Minibinder design against a Streptomyces xanthochromogenes UTRA domain-containing protein

The binder covers an exposed strand edge and the neighbouring helical surface of a UTRA domain-containing protein from Streptomyces xanthochromogenes. It is a 93-residue minibinder whose first strand pairs with that edge while its first helix lies alongside. All structures and binding outcomes here come from computed models of the complex, not from measurement.

Target sequence: MVRMTKTRARGGLASLLKVPLHSPLSELLCVGYEGDSPHSLIRVSVPRDLAPINLQAEVPCWGSVETALAEVRPALADTQETVAARLPTRSEAATLRISTTLAVLAITRVLTDITVRVAEAAHLDLPGDRANALFTTHRTTPGRPAQR

Starting binder sequence: GRLRNRLTIELGDVTVDVDIRIDPDGDVDVDASADRDPSEYLPLIQAVVRESLEFPLRLFARNNRLRGFDSSLALWLEDGRLVAEASATPRPS

Modelled complex:
Amino acid sequence: MVRMTKTRARGGLASLLKVPLHSPLSELLCVGYEGDSPHSLIRVSVPRDLAPINLQAEVPCWGSVETALAEVRPALADTQETVAARLPTRSEAATLRISTTLAVLAITRVLTDITVRVAEAAHLDLPGDRANALFTTHRTTPGRPAQR
Amino acid sequence: GRLRNRLTIELGDVTVDVDIRIDPDGDVDVDASADRDPSEYLPLIQAVVRESLEFPLRLFARNNRLRGFDSSLALWLEDGRLVAEASATPRPS
Repeated sequence: MVRMTKTRARGGLASLLKVPLHSPLSELLCVGYEGDSPHSLIRVSVPRDLAPINLQAEVPCWGSVETALAEVRPALADTQETVAARLPTRSEAATLRISTTLAVLAITRVLTDITVRVAEAAHLDLPGDRANALFTTHRTTPGRPAQR
Repeated sequence: GRLRNRLTIELGDVTVDVDIRIDPDGDVDVDASADRDPSEYLPLIQAVVRESLEFPLRLFARNNRLRGFDSSLALWLEDGRLVAEASATPRPS
């Protein structure tokens, strides 16, 4: 599912995009699925002048969103990502159909184009087996993880 | 052109910084460092860095009209320090 909305830059998002508060943005919300199960939540925010087109329909994942935007923007030159493990919010857990006790990998990604302008900011939540399995492995190996 | 991905991984009280650079010829260089002992999280760090390497390679391939890359990453501890080695080979058109 892909939902596109028009919004204005606020708070931390304005800072990430290096635009004034209230600058016009386009926001895409994408829930990635494996079969009928949601497995990723992706929110992409773009300054509206850099993505004036209407991104259509059946965009199945954040990779497809990246591809569609790349067709209409200057080439990207730099990315910056922050990855953290945290518990989801209640809204995130509901959208991903997971327990609020299941950790997610929360990724913030900022893309800068060859003109040195911030082209987009994305927030990705990657829930479930990957993060939970890694945390479970660390807990069940009694603090002596020296695997060879 | 050149591409750079700067990655910060925050796990508990450990912060890992990773710098991925792809030069115009497609050669990949990866540097990683941690502010505290990362041993407890090493498998997760390896998985995240491997995933993060694929994104800039995909961007580089698109910018240069290449089909893609076959890539490899090794990340390990050597005398308490993170060491990374990466390579990428363009796939034929």

Each candidate carries mutations made on the template, the best binder so far, which is initially the starting design.

Predicted binding after R2→V + R58→Q is reduced. In the template, binder R58 on the first helix forms a salt bridge with target E66, while loop residue R2 only grazes target A77. Glutamine cannot supply that charge pairing, which may matter, but the candidate has no reliable docked structure and either mutation could be responsible.

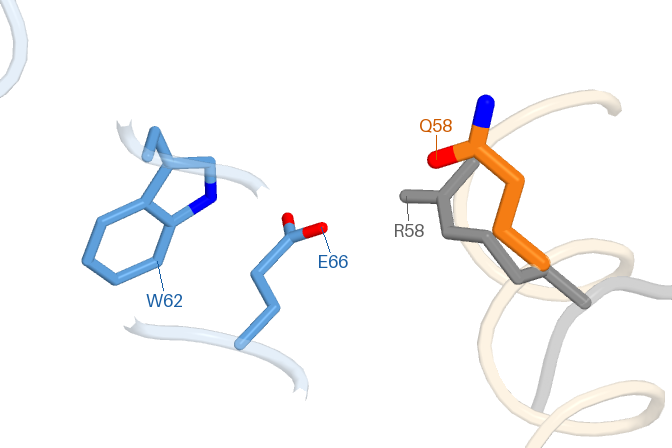
R58→Q near target W62 and E66, with the old side chain in gray, the new one in orange and target residues in blue. The close-ups each come from a single predicted structure, whose polar contacts are dashed; the text goes by what most predictions agree on, which may be fewer bonds.

Per the model, I9→H probably lowers affinity sharply. Binder I9 sits on the pairing strand, in marginal contact with target V83. The candidate cannot be placed with confidence, so contacts offer no explanation, though a polar ring may be a poor fit beside a nonpolar valine.

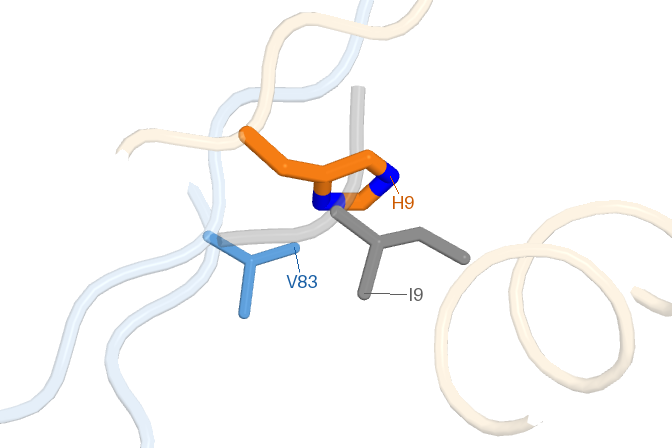
I9→H beside target V83.

Under R6→F + L11→N, interaction with the target is expected to be strongly disfavoured. Binder R6 makes backbone hydrogen bonds with target T79 and E81, rests against Q80 and forms a salt bridge with D78. Binder L11, further along the strand, just reaches target A85. No dependable complex emerges, and the cost could come from losing the charge at position 6, making position 11 polar, or both.

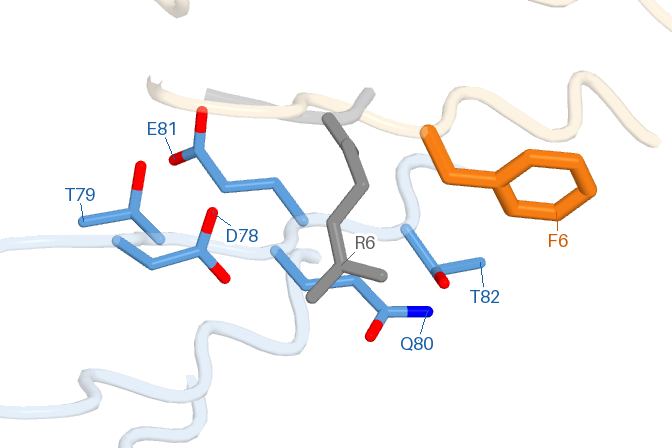
R6→F overlaid on the template's pose, with target D78, T79, Q80, E81 and T82.

Predicted binding after T8→R + L44→E is greatly improved. Binder R8 keeps the backbone hydrogen bonds to target E81 and V83, and its longer side chain now lies against T82. On the helix, position 44 trades a glancing contact with target L105 for packing against L134. Binder E10, Y41 and A47 also gain contacts with target T82, T137 and R130, respectively. This suggests a closer fit along both strand and helix, though neither mutation can be credited alone. Both enter the template.

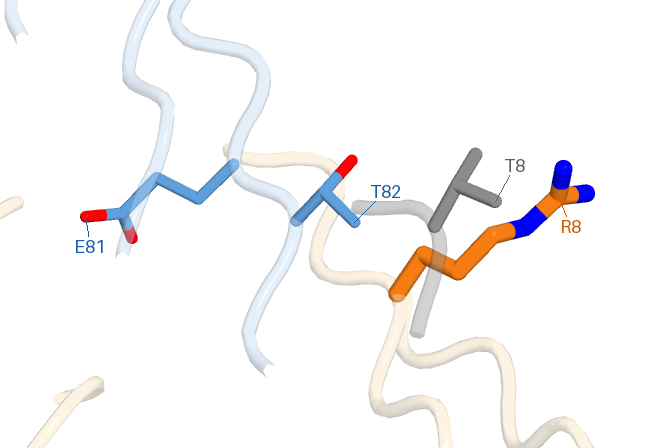
T8→R beside target E81 and T82.

The model indicates that R21→E probably lowers affinity by a wide margin. Position 21 is on the binder's second strand, and neither side chain holds a contact with the target. Binder R4 gains a hydrogen bond to target T79 and binder Y41 meets target H138, which does not explain the loss. The charge reversal may instead disturb the binder's own fold or electrostatics.

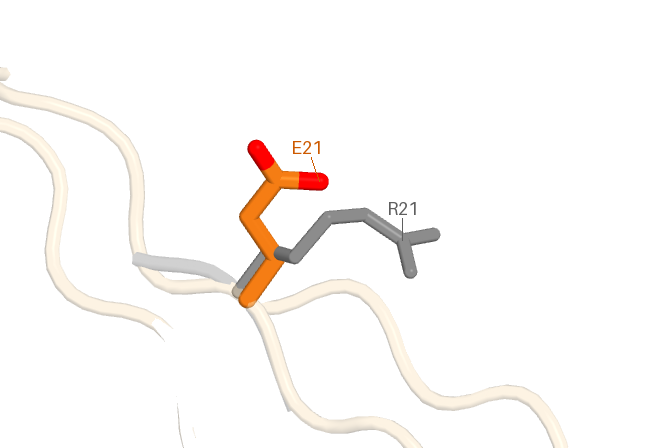
R21→E, with no target residue near enough to draw.

With R58→Y, the modelled interaction is strongly disfavoured. Binder R58 has no persistent target contact in this template, whereas the tyrosine hydrogen bonds to target T67 and the backbone of G63. Binder F55 also gains packing against target W62 and E66. The added contacts do not account for the result, and one possibility is that a positive charge near target E66 helps even without a steady salt bridge.

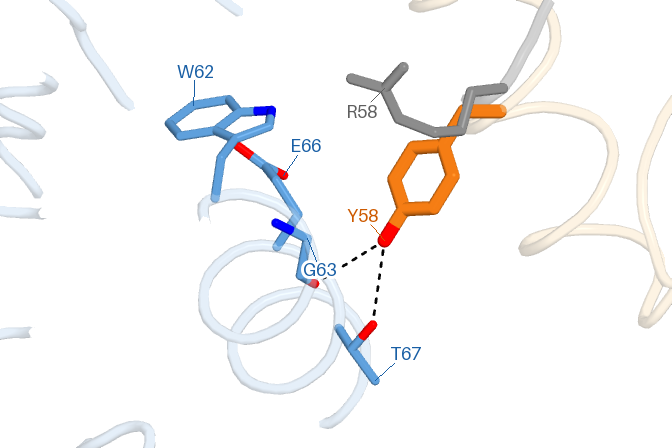
R58→Y among target W62, G63, E66 and T67.

Computed binding after R8→F + N63→M is much reduced. In the template, binder R8 lies against target T82, and binder N63 on the helix hydrogen bonds to the backbone of target L76. Phenylalanine removes a positive charge near target E81, and methionine lacks asparagine's hydrogen-bonding amide. Either could hurt, but the candidate's placement is too uncertain to show what is lost.

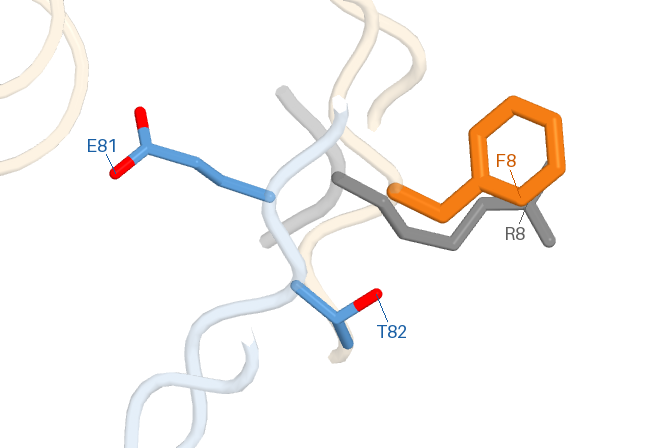
R8→F overlaid on the template's pose, with target E81 and T82.

Per the model, E10→I + D35→S + E51→A probably causes a large drop in affinity. Binder I10 keeps the backbone pairing with target V83 but no longer touches T82, and A51 gives up the helix's salt bridge with target R130. Loop position 35 has no lasting target contact either way. Binder Y41 and A47 lose their contacts with target T137 and R130, while binder S52 gains a hydrogen bond to target E81. The missing salt bridge plausibly loosens the helix, although it is not tested separately.

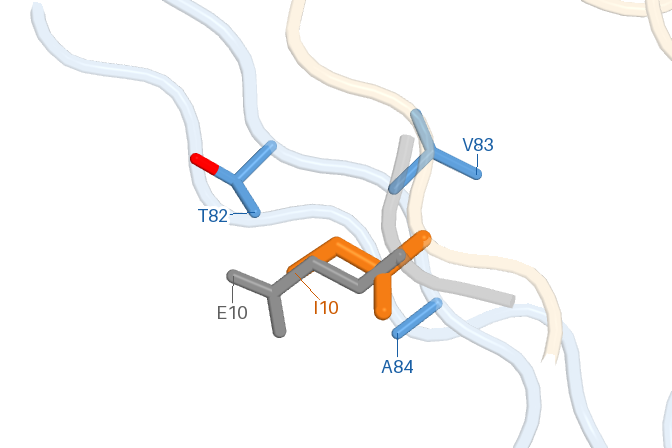
E10→I beside target T82, V83 and A84.

Under R8→N + L11→I, the interaction is predicted to be heavily disfavoured. Binder N8 retains the backbone hydrogen bonds, and I11 touches target L134 as leucine does. However, binder positions 8 and 10 both lose target T82, and binder N63 loses its bond to target L76. New contacts from binder R4 to target T79 and binder N5 to target E81 apparently do not compensate. Asparagine may be too short to cover T82, though I11 could share the blame.

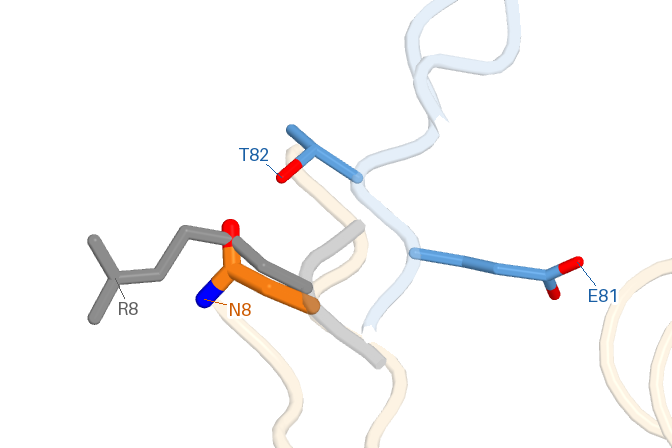
R8→N beside target E81 and T82.

Modelled binding after R2→L is reduced. Both side chains at this binder loop position only brush target A77, so the contacts give no reason. Since the earlier candidate containing R2→V also loses ground, the position may prefer a charged side chain to a hydrophobic one.

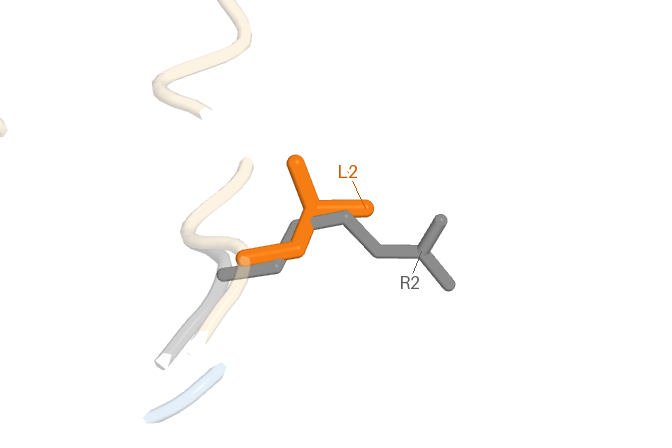
R2→L, with no target residue near enough to draw.

According to the model, E44→D probably leaves affinity about the same. The shorter acid still rests against target L134, and binder Y41 picks up a contact with target H138. This helix position appears to tolerate either length, and the template keeps E44.

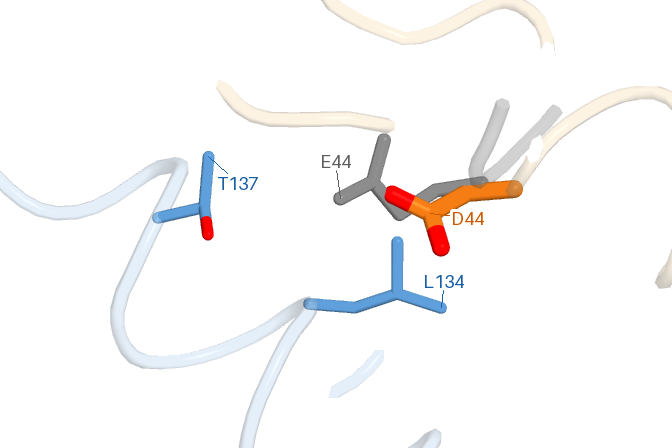
E44→D near target L134 and T137.

With F55→A, the interaction is expected to be strongly disfavoured. Binder F55 extends from the helix onto target T79, R109 and L111. A methyl group would cover little of that patch, which is a plausible cause, although the model gives no trustworthy arrangement of this candidate on the target.

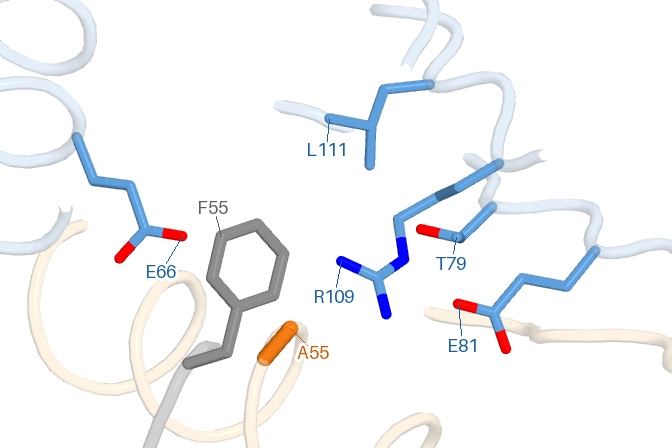
F55→A with target E66, T79, E81, R109 and L111.

Predicted binding after N5→H is improved. Binder N5, on the pairing strand, hydrogen bonds to target T79 and E81. Histidine keeps the bond to T79 and lies against E81 instead. Its ring may suit this spot by offering a broader surface while remaining polar. H5 joins R8 and E44 in the template.

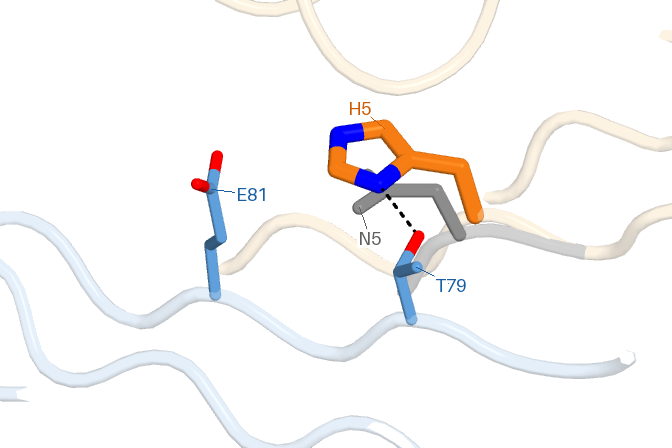
N5→H beside target T79 and E81.

Per the model, I9→L + F55→T + N63→D probably boosts affinity. Binder L9 settles against target V83, which isoleucine hardly reaches. Binder T55 keeps the contact with target R109 but gives up T79 and L111, while neighbouring binder P56 now meets T79. Binder D63 retains the hydrogen bond to the backbone of target L76 and adds packing against A75, and binder L3 gains target L76 and D78. These gains may offset the loss of the aromatic ring, so the result does not show that threonine itself helps. All three mutations enter the template.

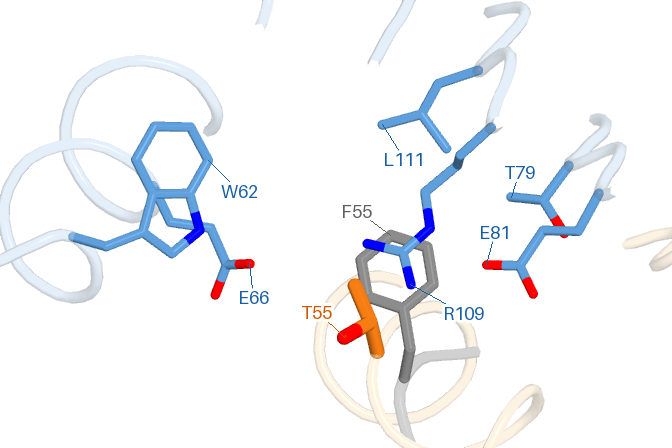
F55→T with target W62, E66, T79, E81, R109 and L111.

Under S52→M + T55→I, the computed interaction is strongly disfavoured. Binder S52 only skims target E81, whereas methionine reaches target V83 and I107. Binder I55, however, makes just faint contact with target E81 and R109, and the salt bridge from binder R58 to target E66, present in this template, disappears. The extra bulk may shift the helix, and neither mutation is kept.

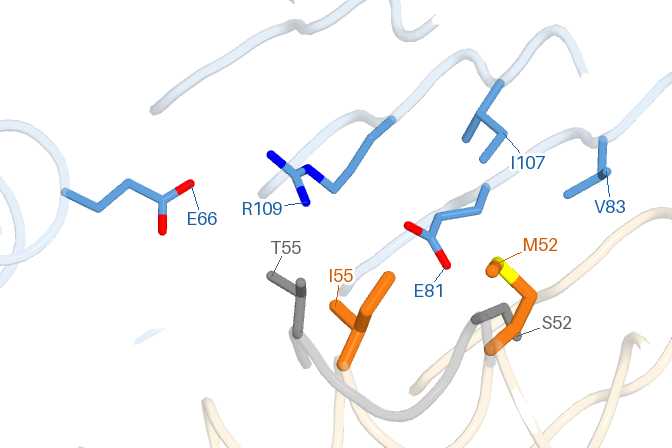
S52→M + T55→I with target E66, E81, V83, I107 and R109.

The best design overall carries N5→H + T8→R + I9→L + L44→E + F55→T + N63→D. Its interface is modelled with confidence, and it is predicted to bind far better than the starting design.

Final binder sequence: GRLRHRLRLELGDVTVDVDIRIDPDGDVDVDASADRDPSEYLPEIQAVVRESLETPLRLFARDNRLRGFDSSLALWLEDGRLVAEASATPRPS

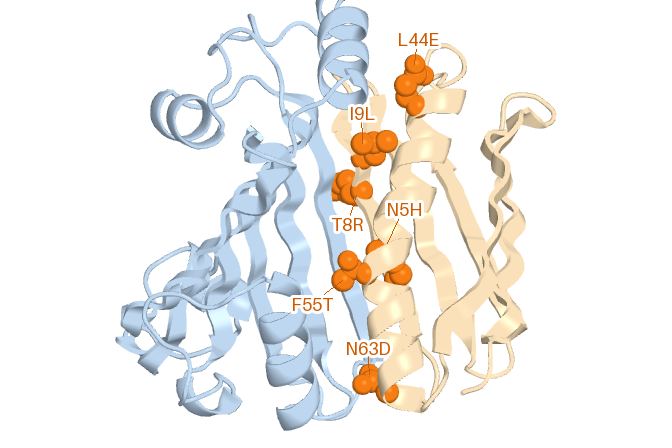
The whole final complex, with the target in pale blue, the binder in pale orange and side chains that differ from the start as orange spheres.

The predictions favour a binder whose strand pairs, through the backbone at positions 4, 6, 8 and 10, with target A77, T79, E81 and V83. Along that strand, the preferred design has a polar ring at 5 for target T79 and E81, arginine at 6 for D78, a long arginine at 8 over T82, and leucines at 9 and 11 for V83 and L134. Its helix places an acid at 44 against target L134, a negative charge at 51 for R130, a positive charge at 58 near E66, and a short polar residue at 63 by the backbone of L76. Binder position 55 seems to need a side chain that packs against target R109, as phenylalanine and threonine do. Many of these preferences are inferred from combined mutations.

The predictions argue against histidine at binder position 9, alanine at 55, tyrosine at 58, added bulk at 52 and 55 together, and removing the charges that pair with the target. They also favour keeping binder R2 and R21, even though these make little or no contact with it.